Substitutions in a minibinder against a Spirochaetota anti-sigma factor antagonist

The binder covered a mostly helical surface of its target, an anti-sigma factor antagonist from Spirochaetota. This surface combined a leucine-rich patch, a helix bearing small residues and an exposed phenylalanine, and several charged side chains, most of them lysines. All structures and binding outcomes described here were computational predictions, and none was measured.

Target sequence: MKYVLEEGKGSVTIKIEEELLNTQNSEELKTILNELYIKGNRQIEMDLSRVKATNSSGIGKILFFYKKLSEEGGSLKIKAISKDLKETFKLLRLDKLFNL

Starting binder, 86 residues: NEEEEESSFYDEYYEDFKEYFEELFRALKKLRRKYKESGNPVDEEKLKFLAKFIIDFLRYLKENSGDEEMVEEFEELEEEVKELVQ

Folding the sequences together gives this model.
């Protein structure tokens, strides 16, 4: 999976450089997010501006880390999102959860 | 390991996922009604996508749950979705 990490003040941003977040690369996303978590990151942002579509596996990984970080006083936020994926999140009733 | 942690997460947060799928099921019903009234191909596409999403996610949870009661409830929800979109 193509991605870029950017470190900010008290947060880290993962930018996903794929147009499709599918079952295979969502497993890679899980591994990357878990590595960030193990290193002590608790404020994680996702830039999904290049992602046009996803499936239940991709959403499942995002929800898993959203809950995991939230329970420890951290956060998983969506910093940016494509038009197409935003409509998908709205359809899946996830737009309010991520303040989109 | 990561796979076991994820599976445990779905079992641990079962009630949250149940509430989420109930919300999605209500959304599916509204979308089905909208499509029946409109005949709009865009509404049909959204309906098919949402139904497939729910079914795929429920199947994943069933495969990764160690709780027979949860599996049974997910099977019932899957069947309800299938019946709704026939």

Two binder helices formed the starting interface. On helix 1, E5 and E6 paired with target K68 and K30, F9 lay against target F64 and K67, and Y13 met target E71. Further along, binder Y20, E23 and L24 covered the target from L92 to L94. On helix 2, K46, F49, F53 and F57 ran from the patch around target L91 and L92 to target S56, G60 and L63. Each round modified the template, meaning the best design up to that point.

1. E6V, on helix 1, was expected to give a weaker binder. The glutamate had formed a salt bridge with target K30, whereas valine made no lasting contact. A short, uncharged side chain probably had neither the reach nor the charge to engage the lysine. The starting design remained the template.

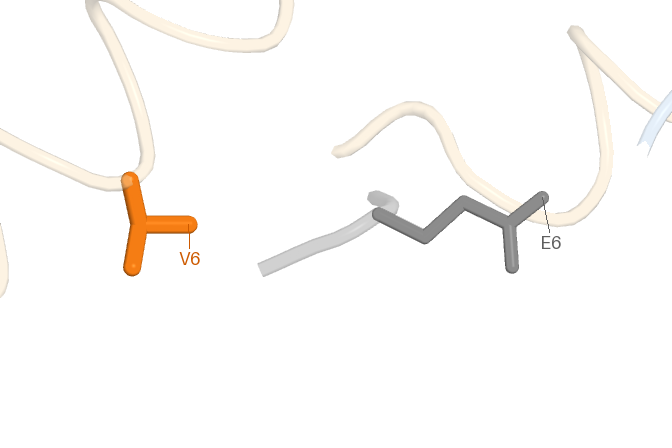
E6V, with the old binder laid onto the new pose, the old side chain in gray and the new in orange; target residues, blue in other close-ups, are too distant to be drawn. Here and below, any dashes link polar atoms that lie close in one sampled model; the description keeps to bonds found in a majority of the models.

2. With Y10W/F57L, one substitution on each helix, a much weaker binder was expected. Binder Y10 had lacked a stable partner, and tryptophan reached target L63 and F64. Leucine at 57 kept target S56 but lost G60 and L63. Elsewhere, binder E23 gained a salt bridge with target R93, and binder D16 approached the like-charged target E71. The added contacts apparently did not offset the costs, although the two substitutions could not be judged separately here. Neither was kept.

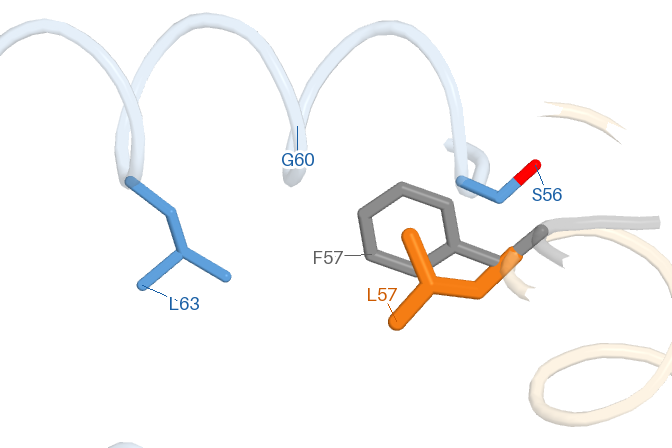
F57L beside target S56, G60 and L63.

3. The helix 1 variant E23S was expected to be a much weaker binder. Glutamate had rested against R93 in a target loop, and serine formed a hydrogen bond to it instead. That bond may have been a poor exchange for a longer, negative side chain beside the arginine. Binder D16 also came close to target E71, a possible source of repulsion. E23 was retained.

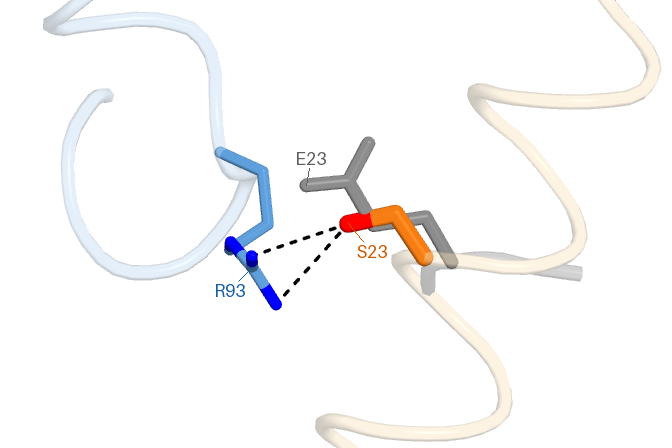
E23S beside target R93.

4. F9L, also on helix 1, was expected to make the design a weaker binder. The ring had lain against target F64 and K67, while leucine held no consistent contact, and the hydrogen bond from binder Y13 to target E71 disappeared. Hydrophobicity alone seemed insufficient where a broad ring could meet both another ring and the carbon chain of a lysine. The template was unchanged.

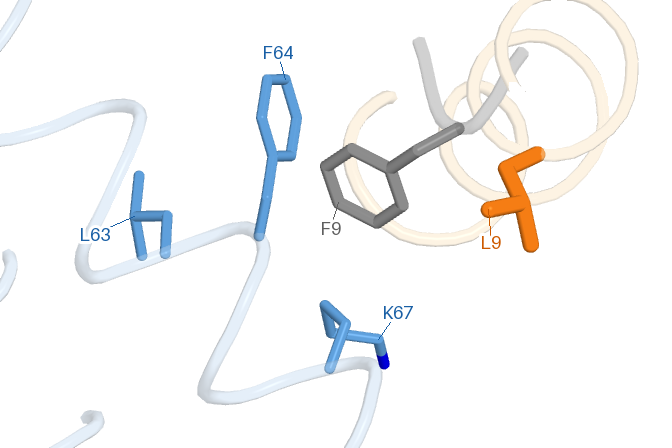
F9L with target L63, F64 and K67.

5. For L50W, on helix 2, the expectation was a much weaker binder. Leucine had only grazed target L91 and L92, and with tryptophan the binder could not be placed reliably on the target. The large indole may have crowded the interface or disturbed the binder's own packing, but there were no dependable contacts to tell which. L50 stayed.

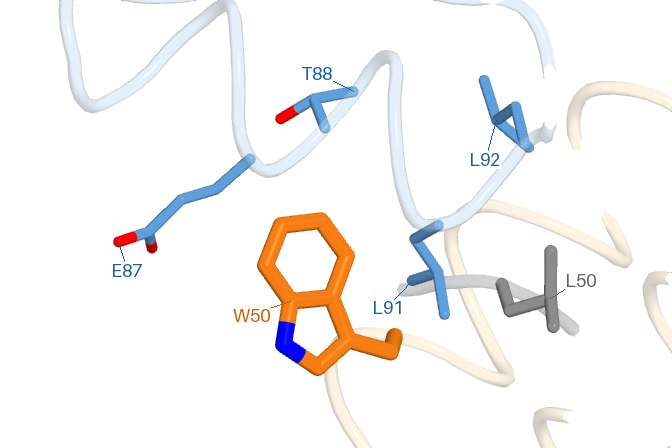
L50W with target E87, T88, L91 and L92.

6. Y13N, on helix 1, was expected to produce a stronger binder. Tyrosine had leaned on target E71 and hydrogen-bonded to it, whereas asparagine bonded to target K67. Binder E6 also gained packing against target F64, as did binder L50 against target L91. The smaller polar residue may have let both helices settle more closely. The Y13N design became the template.

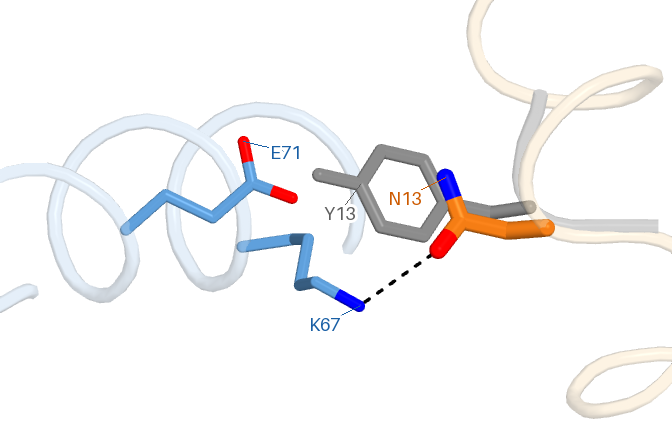
Y13N with target K67 and E71.

7. The helix 2 pair L50W/F57Q was expected to be a much weaker binder than the new template. Binder L50 had contacted target L91, and binder F57 had covered target S56 and G60, but the variant gave no trustworthy arrangement of the complex. L50W alone had done the same in round 5, so the effect of a polar glutamine in place of the ring remained unknown. The pair was discarded.

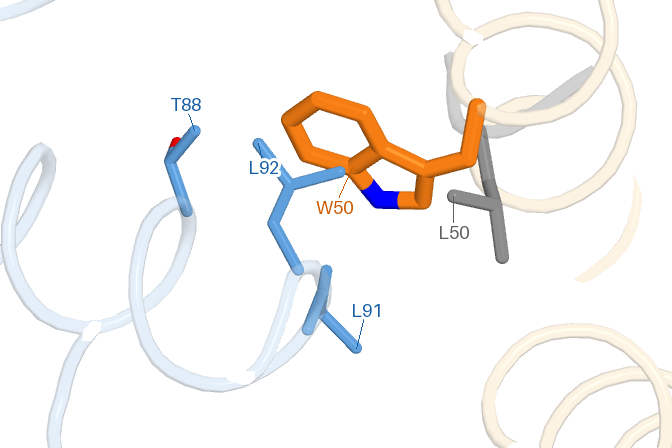
L50W with target T88, L91 and L92.

8. A much weaker binder was expected from F57L alone. Leucine touched target F64 in place of S56 and G60, and the contacts of helix 1 shifted. Binder F17 gained target K67, and binder Y20 gained target L63 and R93. However, binder E5 lost both target F64 and its salt bridge to target K68, and binder E6 no longer lay against target K61. A flat ring probably fitted the shallow serine and glycine surface better than a branched chain, which could also account for round 2. F57 was kept.

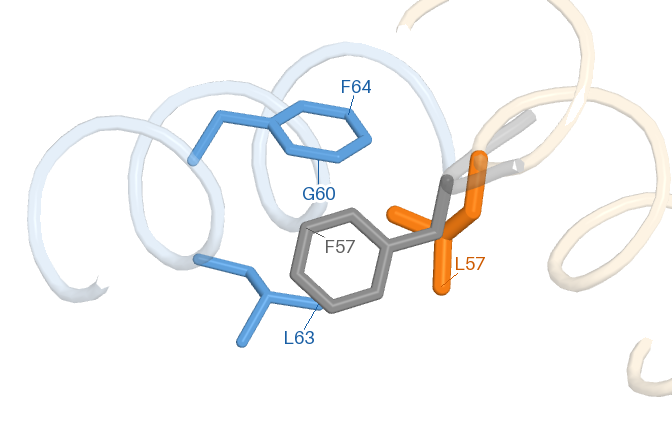
F57L with target G60, L63 and F64, the old binder laid onto the new pose.

9. F57Y, which added a single hydroxyl, was also expected to be a much weaker binder. Tyrosine did not maintain the contacts with target S56 and G60 or find others. Binder E2 lost its packing against target N34, and binder E6 lost both packing and a salt bridge with target K61. Together with the leucine result, this suggested a close fit that required the ring but could not accommodate a polar tip. The template stood.

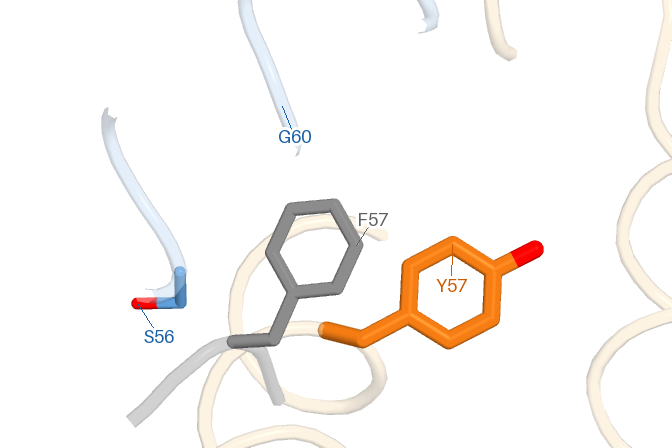
F57Y beside target S56 and G60.

10. Shortening a helix 2 side chain through F49V was expected to leave a far weaker binder. Phenylalanine had spanned target T88, L91 and L92, of which valine reached only L91. Binder F57 picked up target L63, but binder E6 and F53 lost target F64 and N55, respectively. Valine was probably too small to cover this largely nonpolar patch, and it was not carried forward.

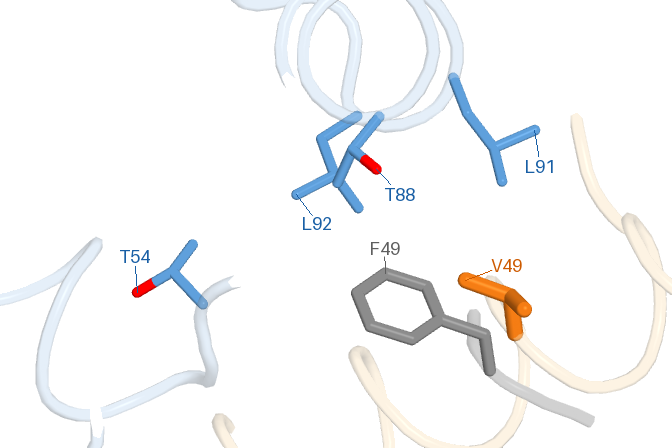
F49V with target T54, T88, L91 and L92.

11. E6F/E23L replaced two acidic residues on helix 1 and was expected to yield a much weaker binder. Phenylalanine at 6 lay against target K30, K61 and F64, but the glutamate's salt bridges to both lysines were gone. Leucine at 23 still touched target R93, now without an opposite charge. As in rounds 1 and 3, the loss of charge pairing was a plausible cause, though the cost could not be divided between the sites. Both glutamates stayed.

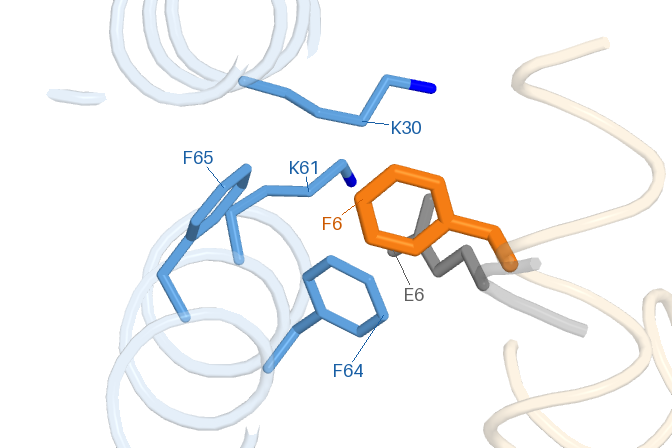
E6F with target K30, K61, F64 and F65.

12. The L24T/F53N variant was expected to be a far weaker binder. L24 on helix 1 had contacted target L92 and R93, while F53 on helix 2 had contacted target N55, S56, I59 and L92. With smaller, polar residues at both positions, the binder's placement became uncertain. Loss of hydrophobic cover around target L92 was a possible explanation, and the pair was dropped.

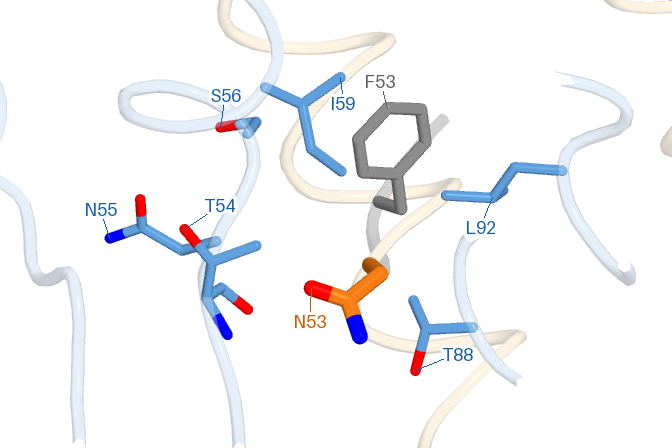
F53N with target T54, N55, S56, I59, T88 and L92.

13. L24I/F53L put nonpolar residues at the same positions, and again a far weaker binder was expected. No reliable binding geometry emerged to replace the template's contacts around target I59 and L92. Side-chain size or shape therefore seemed to matter beyond hydrophobicity for at least one of the two positions, although neither was tested alone. The template kept L24 and F53.

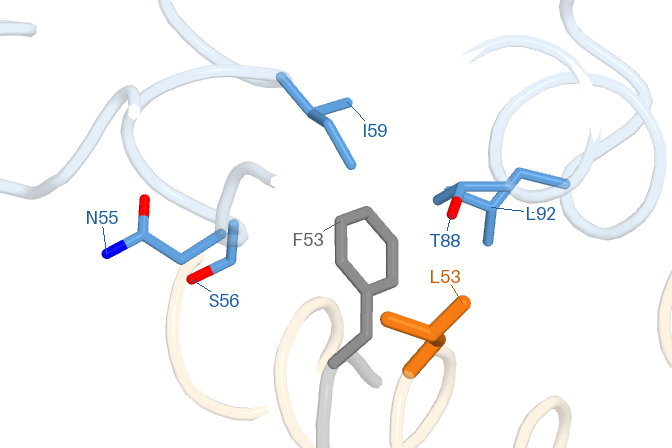
F53L with target N55, S56, I59, T88 and L92.

14. With E2L/S7N, near the start of helix 1, the design was expected to be a stronger binder. Binder E2 had touched and hydrogen-bonded to target N34, with a backbone hydrogen bond to target K30. Leucine instead nestled against target K30, N34 and F64. Neither serine nor asparagine at 7 had a persistent target partner. The added nonpolar packing offered a plausible explanation, but neither substitution was isolated. Both joined Y13N in the template.

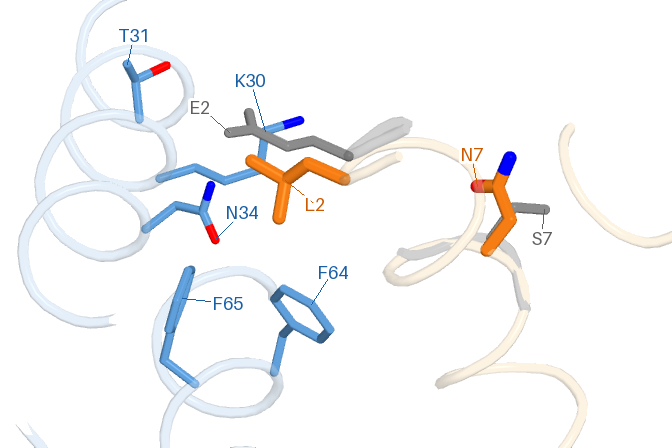
E2L/S7N with target K30, T31, N34, F64 and F65.

15. F17G, in the middle of helix 1, was expected to result in a much weaker binder. Phenylalanine had only brushed target L63, and glycine made no stable contact. Losses appeared elsewhere, as binder L2, F53 and F57 parted from target F64, N55 and S56, respectively. The ring may have supported the binder's own structure, and glycine also tends to destabilize helices. F17 was retained.

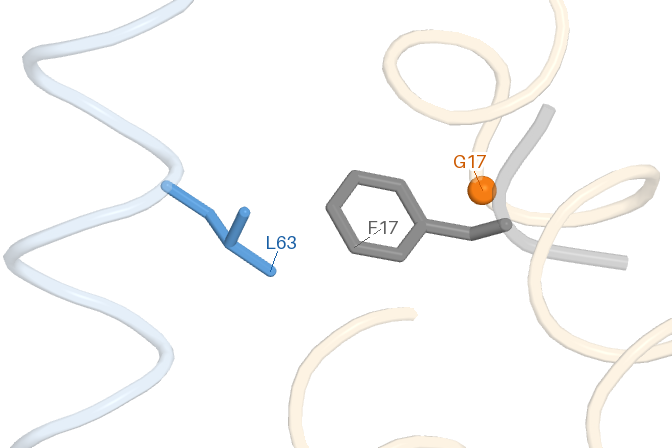
F17G beside target L63.

16. E12K/D16E, on helix 1, was expected to give a binder of about the same strength. Binder E12 had lacked a regular partner, and lysine formed a salt bridge with target E71. Binder D16 had scarcely reached target K67, and the longer glutamate formed a salt bridge with it. Such pairs, if exposed to water, may only repay the cost of desolvating and ordering their side chains. The template was left as it was.

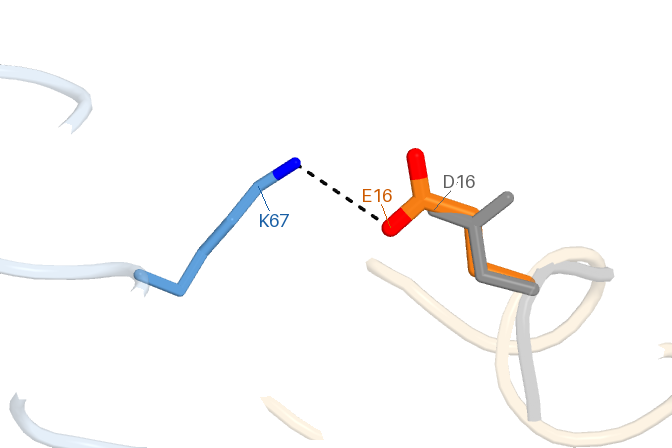
D16E beside target K67.

The best design overall was the template from round 14, which carried E2L/S7N/Y13N. It was expected to be a much stronger binder than the starting design, and its interface was predicted with confidence.

Final binder: NLEEEENSFYDENYEDFKEYFEELFRALKKLRRKYKESGNPVDEEKLKFLAKFIIDFLRYLKENSGDEEMVEEFEELEEEVKELVQ

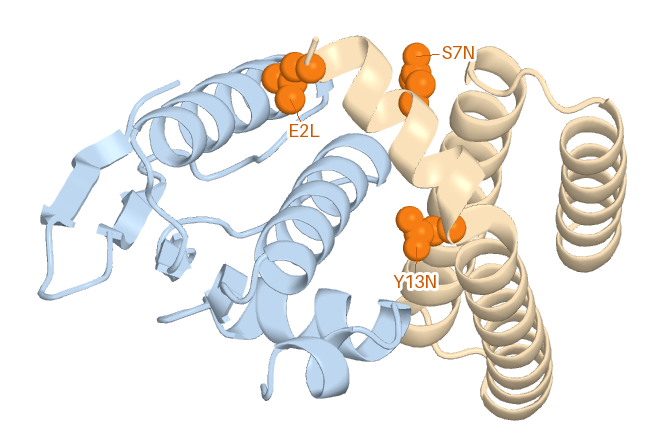
The final complex, with the target in pale blue, the binder in pale orange and the side chains of E2L/S7N/Y13N as orange spheres.

Against this target, the predictions favored closely fitting aromatic residues flanked by acidic ones. Phenylalanine was preferred at binder position 9 against target F64 and K67, at 49 over target T88, L91 and L92, and at 57 over target S56 and G60. Binder L24 and F53 were favored as a pair around target L92, and binder F17 mattered despite little direct contact. Glutamate suited binder position 6, between target K30 and K61, and position 23, beside target R93. Binder E5, Y20 and K46 also lined the interface but were never varied. The predicted gains came from a small polar residue at binder position 13 and from leucine at 2 combined with asparagine at 7. The predictions argued against shrinking the binder's interface phenylalanines, adding a hydroxyl at 57, placing tryptophan at 50 or glycine at 17, and removing the charge at 6 or 23, while extra salt bridges from positions 12 and 16 brought no clear benefit.